Fitting a nanobody to a ribonuclease P protein

A tyrosine on a beta strand is the landmark of this site on the ribonuclease P protein component from Chloroflexota. Around it lie a helix bearing another tyrosine, a patch of hydrophobic side chains and several arginines. The binder is a nanobody, numbered sequentially along its chain rather than by an antibody scheme. Every structure and outcome here comes from a computer prediction, with no laboratory measurement behind it.

The target: MRGEQYLTKNKQYEAVYHNGNYQAGKELVFRILPNGLDFSRCGIVVSRNVGKAVVRNKVKRRVREILGKITLHPGFDIVVIARASAAEAKYSEIKKTAEDILLRAGLLAGEYEGSSSKTD

The starting nanobody: EVQLQASGGGLVQPGGSLRLSCAASGITGPIDLRSWYRQAPGKQREVVATISSNGNTNYQDSVEGRFTISRDMAKNTVYLQMNSLKPEDTAVYFCNALVRRGGFDEYWGQGTQVTVSS

Modelled complex:
């Protein structure tokens, strides 16, 4: 795994904070900014409401694991902010929130079944 | 000390309009994101609309075109103009602020009830 998958510089984070579009869910907030590259980069930030540093680091690692299993379209810098509810949520709930946000934002790569259901 | 005061809820007929307000006080850092959420009976709380510090807005699909989030920087207040209201918009509406101060702090206002009924 290479560092090219992660934001590593303060200026990269600041660009996303200033110019990125917001998508919010129950456990996570995403800031998404086109980067003009042929790959995407993620940074993970945990709000202070989550707890002390040990708790925040555990949540950060969990979010990183979830994002590492998701295939993203290239070309975006993404900051993921974990909310306090992420500390008490199940892995599957956080994953669903992340996938729902990324699908809505058009960043989720791979084949997602379009709804064939007749119900709304 | 930080307070978000939501107001403007009420009872309205289908097709009607309401304007929600959320005034913020006691915040001493840049506000990164202001949001409106709602929670209908028996459902999970969901985000309805957001406005970022640079003015970018986002809406839930079911309200896009009907709801407008806006802000008054001088009053430190955000608004949700809700037009063409439907019974499915019935919920308690909450305002939220995400504040960047070294890390992130998140604040919630009290809910305000919106009821859309004949």
């Amino acid at each position: 795994m290479r560092g090219e998958q992660y934001l590593t510089k303060n200026k990269q984070y600041e660009a996303v904070y200033h110019n990125g579009n917001y998508q919010a869910g129950k456990e996570l907030v995403f800031r998404i900014l086109p980067n003009g590259l042929d790959f995407s980069r993620c940074g993970i930030v945990v709000s202070r409401n989550v707890g002390k540093a040990v708790v925040r680091n555990k949540v950060k690692r969990r979010v990183r694991e979830i994002l590492g299993k998701i295939t993203l379209h290239p070309g975006f810098d993404i900051v993921v902010i974990a909310r306090a509810s992420a500390a008490e949520a199940k892995y599957s709930e956080i994953k669903k929130t992340a996938e729902d946000i990324l699908l809505r934002a058009g960043l989720l790569a791979g084949e997602y079944e379009g709804s064939s259901s007749k119900t709304d | 000390e930080v307070q978000l005061q939501a107001s403007g809820g009420g009872l309205v007929q289908p097709g009607g309009s309401l304007r929600l307000s959320c005034a913020a006080s006691g915040i001493t850092g840049p506000i990164d994101l202001r949001s409106w959420y709602r929670q209908a009976p028996g459902k999970q709380r969901e985000v309805v609309a957001t406005i970022s510090s640079n003015g970018n807005t986002n809406y839930q699909d079911s309200v896009e075109g009907r709801f407008t989030i806006s802000r008054d920087m001088a009053k430190n207040t955000v608004y949700l103009q809700m037009n063409s209201l439907k019974p499915e918009d019935t919920a308690v509406y909450f305002c939220n602020a995400l504040v960047r101060r070294g890390g992130f702090d998140e604040y919630w206002g009290q809910g305000t009830q919106v009821t859309v009924s004949s």

At the outset, the binder's CDR1 and CDR2 loops gather around that landmark, target Tyr22. CDR3 lays Phe104 against target Tyr17, Val45, Ser47 and Ile81, and forms salt bridges to target Glu14, Arg48 and Arg83. Each mutant is compared with the parent sequence, meaning the best design so far.

S53D + R100I + G103D + D105A is predicted to be deleterious, and the model cannot place the mutant reliably. In the parent, binder Arg100 pairs with target Glu14 and binder Asp105 with target Arg48. Isoleucine and alanine cannot form salt bridges, which may contribute, though four simultaneous substitutions leave the cause open.

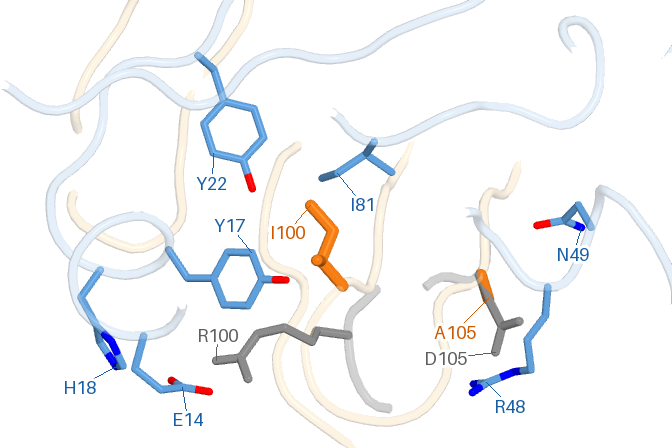
R100I and D105A laid onto the parent's pose near target Glu14, Tyr17 and Arg48, with old side chains gray, new ones orange and target residues blue. Each close-up shows one of several predicted models, with close polar atoms joined by dashes; the text goes by what most predictions agree on, which may be fewer bonds.

S52D + F104W is predicted to bind much more tightly and becomes the parent sequence. Binder Asp52 rests against target Tyr22 as serine did. Binder Trp104 keeps the phenylalanine's packing partners and its backbone hydrogen bond to target Arg48, and the larger ring plausibly covers this patch more fully. Binder Leu98 also reaches target Val29, while binder Asp32 loses its bonds to target Tyr22 and Arg31. The gain belongs to both substitutions jointly.

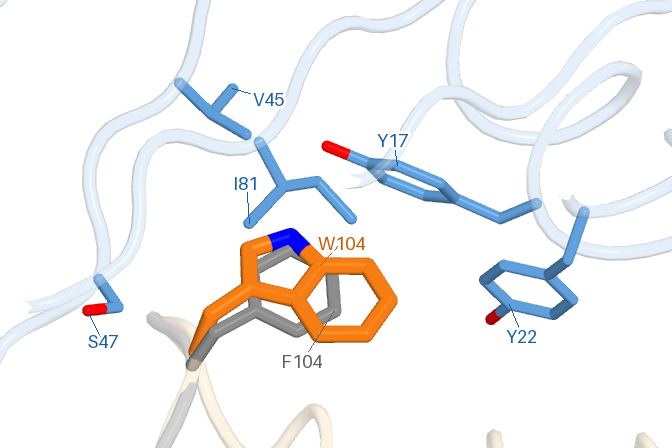
F104W beside target Tyr17, Tyr22, Val45, Ser47 and Ile81.

G29Y + S53D + G103I + D105E is a better predicted binder, and all four substitutions carry forward. Binder Gly103 only grazed target Arg48, whereas isoleucine lies against target Ser47, Arg48 and Arg56. Binder Glu105 keeps the salt bridge to Arg48 and, with its extra methylene, packs against it too. Binder positions 29 and 53 make no consistent contact here, so CDR3 is the likelier source of the improvement.

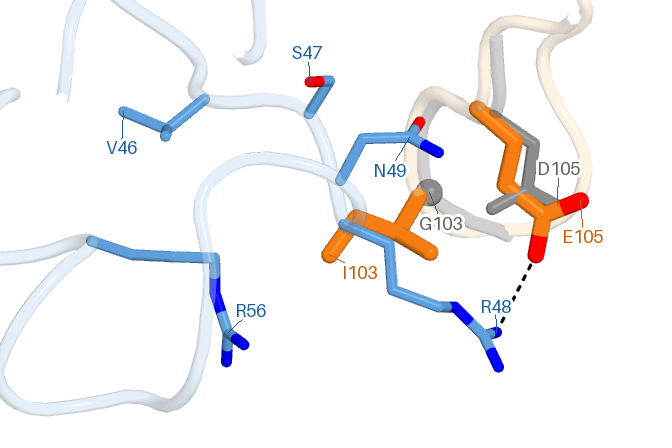
G103I and D105E with target Ser47, Arg48, Asn49 and Arg56.

N58L + L98F + I103M + E106T is far less likely to bind, by the model, which finds no convincing pose. In the parent, binder Asn58 hydrogen bonds to the backbone of target Tyr22, and binder Glu106 pairs with target Arg83. Leucine lacks the amide and threonine the charge. The larger Phe98 and the unbranched Met103 could also disturb the binder's packing.

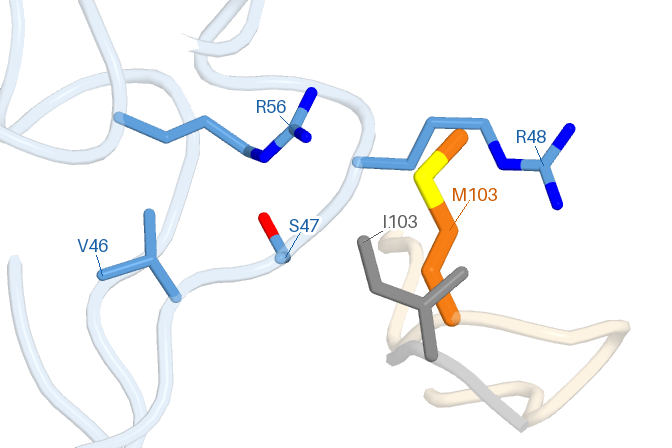
I103M laid onto the parent's pose beside target Ser47, Arg48 and Arg56.

N58H + W104M is a poorer predicted binder. Binder His58 trades the hydrogen bond to the target Tyr22 backbone for a hydrogen bond and packing with target Gln23. Binder Met104 still touches target Tyr17, Ser47 and Ile81 but misses Val45, suggesting that a slender chain covers the patch less well than a ring. Binder Leu98 also slips off target Val29.

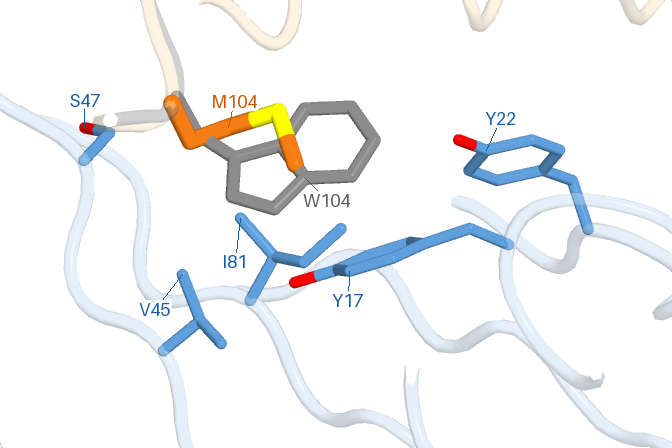
W104M among target Tyr17, Val45, Ser47 and Ile81.

D52G + I103P is predicted to be neutral, so the parent sequence stands. Binder Gly52 scarcely reaches target Tyr22, and binder Pro103 retains only Arg48 of the isoleucine's target partners. New hydrogen bonds may compensate: binder Asn54 finds target Gly20 and Asn21, and the backbone of binder Asp32 finds Tyr22.

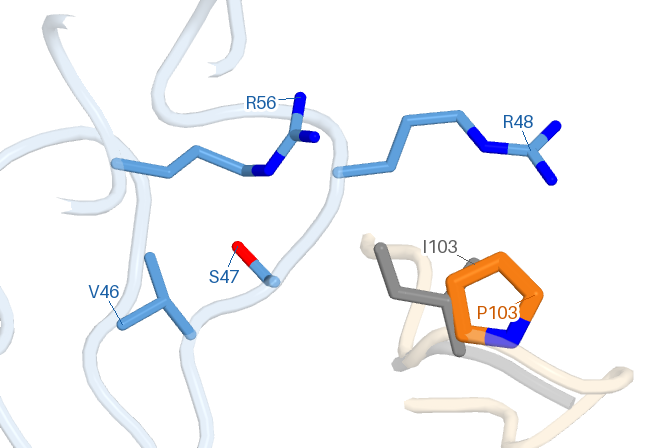
I103P with target Ser47, Arg48 and Arg56.

D52E + R100V is predicted to bind much more weakly, with no dependable model of the complex. The longer glutamate may fit poorly where binder Asp52 meets target Tyr22. Valine at binder position 100 cannot pair with target Glu14 and has much less surface than arginine to lay against target Tyr17.

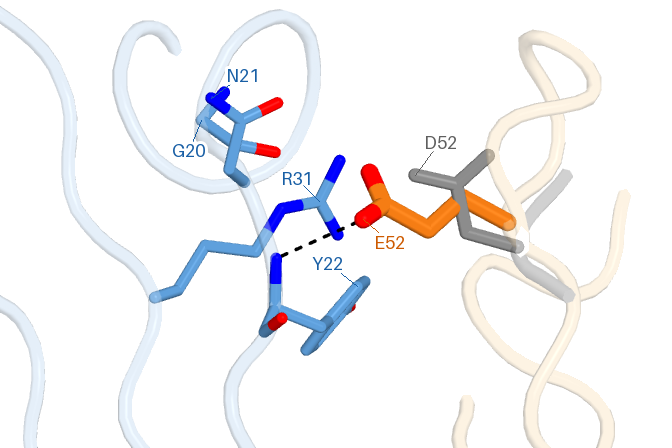
D52E near target Gly20, Asn21, Tyr22 and Arg31.

D32E + N96D + L98P + R100S is predicted to be strongly deleterious, and its placement is uncertain. Binder Asp32 and Asn96 only brush the target in the parent, while Leu98 and Arg100 pack against target Val29 and Tyr17. Proline could distort the base of CDR3, and serine offers little to pack with, making those two the more obvious suspects.

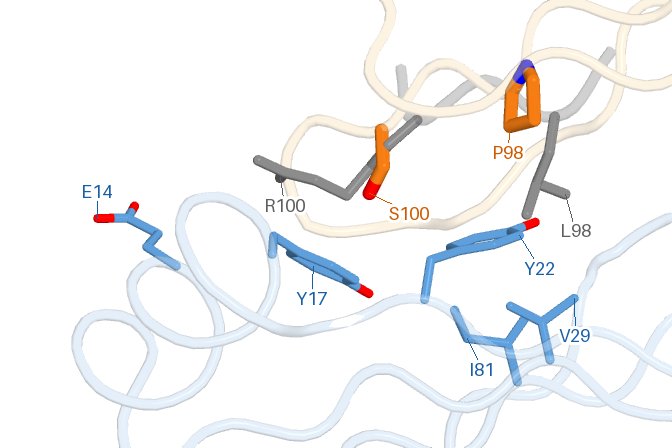
L98P and R100S with target Glu14, Tyr17, Val29 and Ile81.

L33I + D52A is a much poorer predicted binder. Binder Ile33 keeps the leucine's contact with target Tyr22 and adds target Arg31, while binder Ala52 only skims both. Binder Glu106 stops packing on target Asn49, but other contacts appear. These changes do not explain so large a drop, especially as glycine at 52 was tolerated in another combination.

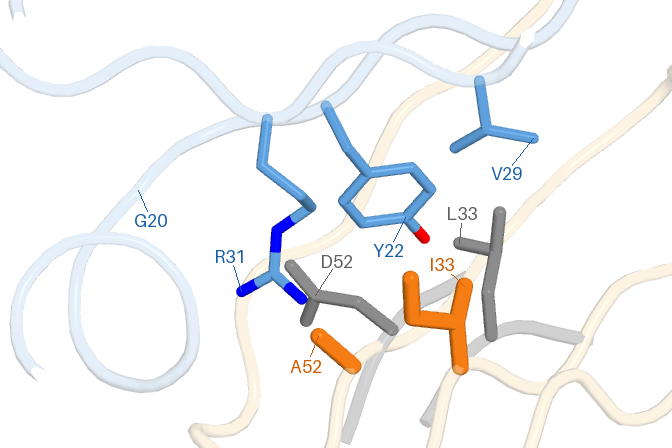
L33I and D52A beside target Tyr22, Val29 and Arg31.

D52Y + N58S + Y59N + I103L is far less likely to bind, by the model, and yields no trustworthy pose. A tyrosine at binder position 52 may crowd target Tyr22, and serine at 58 may be too short to reach that residue's backbone. Binder Tyr59 had no regular target contact, and Leu103 reshapes the side chain next to target Arg48.

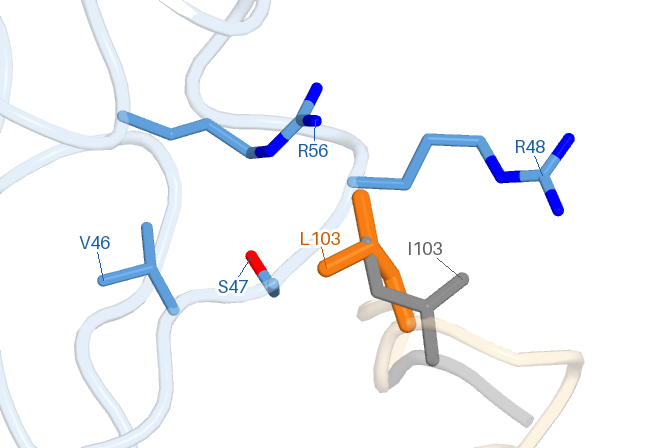
I103L laid onto the parent's pose near target Ser47, Arg48 and Arg56.

R100Y + E106D is predicted to be beneficial and becomes the parent sequence. Binder Tyr100 gives up the salt bridge to target Glu14 but still packs on target Tyr17, now with an aromatic ring, so that charge pair appears dispensable. Binder Asp106 no longer packs on target Asn49, yet keeps its backbone hydrogen bond there and its salt bridge to target Arg83. Binder Ile31, Tyr37 and Leu98 gain contacts with target His18, Gly25 and Ile81, respectively, which suggests a closer overall fit.

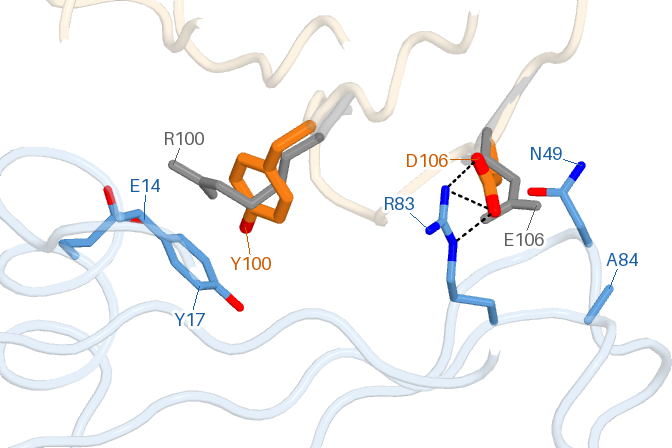
R100Y and E106D with target Glu14, Tyr17, Asn49 and Arg83.

Y100I + W104F + E105S + D106E is predicted to bind far more weakly. Binder Trp104, which in this parent also hydrogen bonds to target Tyr17, gives way to a phenylalanine that engages only target Ser47. Binder Ser105 swaps the target Arg48 salt bridge for a hydrogen bond to Asn49. Binder Ile100 packs on target Tyr17, Tyr22 and Ile81, and Glu106 preserves the aspartate's bonds, so the losses at 104 and 105 seem the likelier cause.

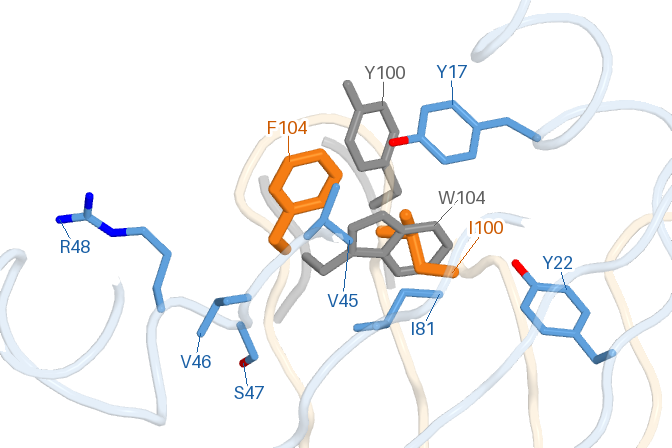
Y100I and W104F among target Tyr17, Tyr22, Val45, Ser47 and Ile81.

L98R + Y100W is a far poorer predicted binder, and the model settles on no clear arrangement. Binder Leu98 sits against target Val29 and Ile81, where an arginine would probably bury an unpaired charge. Tryptophan at binder position 100 could be too bulky beside target Tyr17, but its effect cannot be separated out.

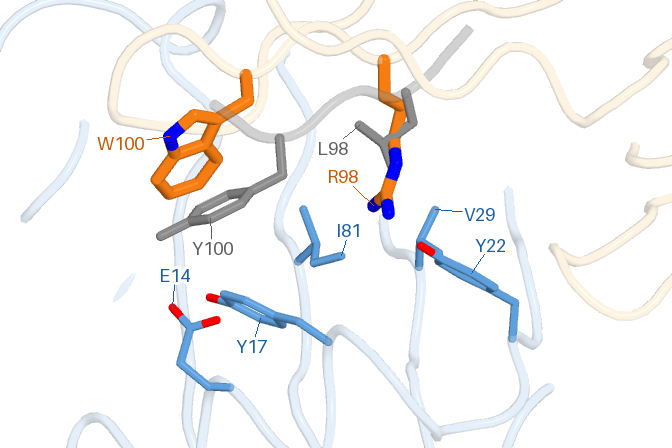
L98R and Y100W laid onto the parent's pose near target Tyr17, Val29 and Ile81.

D53T + N56R is predicted to be strongly deleterious, and the nanobody shifts on the target. In this parent, binder Asp53 forms a salt bridge with target Arg31, which threonine cannot replace. Binder Arg56 makes only a glancing contact with the target's Arg104, a like charge. Binder packing on target His18, Tyr22 and Ala24 is lost too. Making CDR2 more positive may suit this basic surface badly.

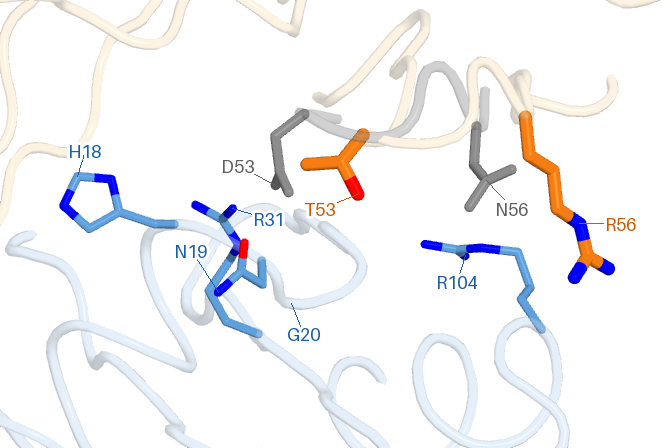
D53T and N56R, with the old binder laid onto the new pose, near target His18, Gly20, Arg31 and Arg104.

D53S + L98K is much less likely to bind, by the model, which offers no reliable complex. Serine at binder position 53 cannot keep the salt bridge to target Arg31, and lysine at 98 brings a charge to the hydrophobic spot by target Val29 and Ile81. Either could be responsible, although earlier parents did carry Ser53.

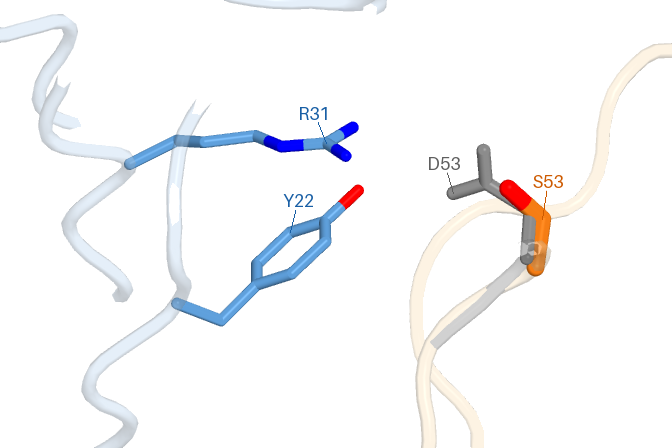
D53S laid onto the parent's pose beside target Tyr22 and Arg31.

L33W + L98Y + Y100M + W104Q is predicted to bind much more weakly and cannot be positioned with confidence. The binder's leucines against target Tyr22 and Val29 become large aromatics, while its rings against target Tyr17 become flexible chains. Crowding is plausible, as is a poor match between polar glutamine and target Val45 and Ile81.

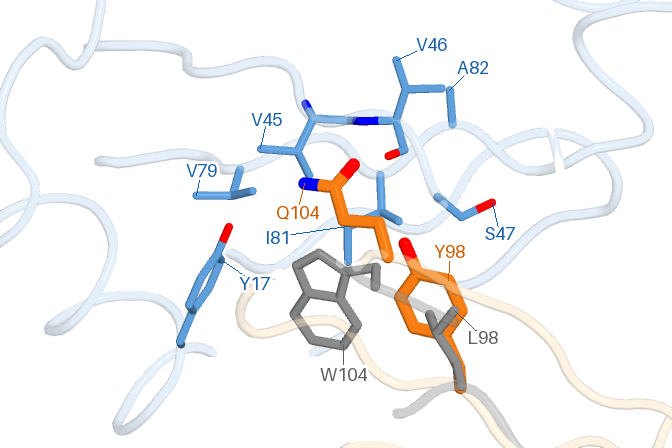
L98Y and W104Q laid onto the parent's pose near target Tyr17, Val45, Ser47 and Ile81.

T50V + E105Y is a poorer predicted binder. Binder position 50 just brushes target Ala24 as either threonine or valine. Binder Tyr105 still packs against target Arg48 but has no charge to pair with it, so the missing salt bridge is the simplest explanation.

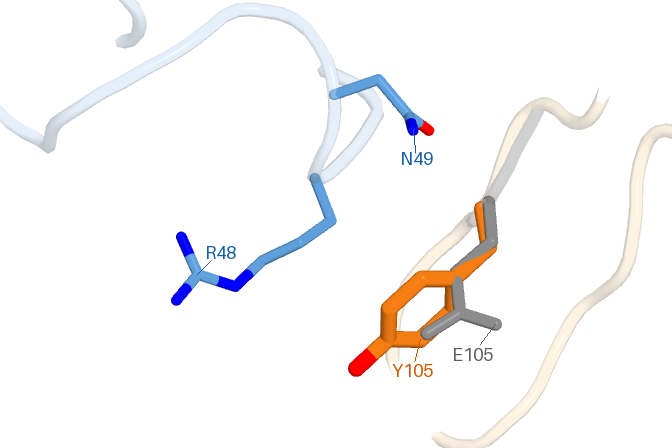
E105Y next to target Arg48 and Asn49.

The best design is the parent sequence established by R100Y + E106D. It differs from the start by G29Y + S52D + S53D + R100Y + G103I + F104W + D105E + E106D, and is a far better predicted binder, with a confidently modelled interface.

Its sequence: EVQLQASGGGLVQPGGSLRLSCAASGITYPIDLRSWYRQAPGKQREVVATIDDNGNTNYQDSVEGRFTISRDMAKNTVYLQMNSLKPEDTAVYFCNALVYRGIWEDYWGQGTQVTVSS

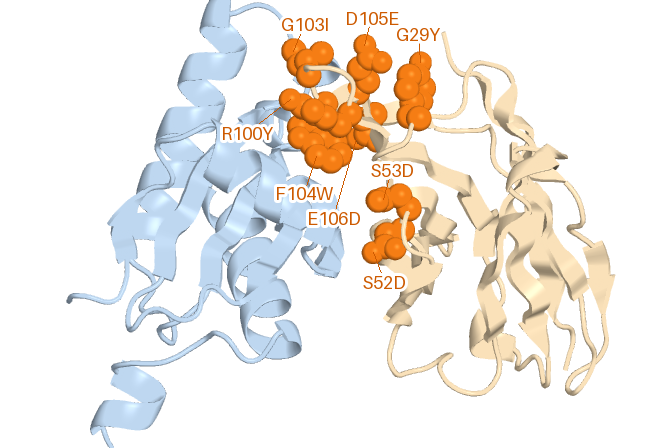
The whole final complex, with the target pale blue, the binder pale orange and the side chains that differ from the start as orange spheres.

Since every mutant combines substitutions, what this target wants has to be inferred from patterns. The predictions favor a hydrophobic center in the binder's CDR3: tryptophan at 104 across target Tyr17, Val45, Ser47 and Ile81, tyrosine at 100 against Tyr17, and leucine at 98 against Val29 and Ile81. Around it they favor acids facing the target's arginines, with binder Asp53 at Arg31, Glu105 at Arg48 and Asp106 at Arg83. Binder Ile103 adds packing on Arg48, though proline appears tolerable there. At target Tyr22, the preferred binder residues are Leu33 and a compact Asp52 for packing, with Asn58 bonding to the backbone.

The predictions argue against replacing binder Leu98, since charged, aromatic and proline versions all appear in much poorer mutants. They also discourage shrinking Trp104, enlarging position 52, adding positive charge to CDR2 and removing the acids that meet the target's arginines.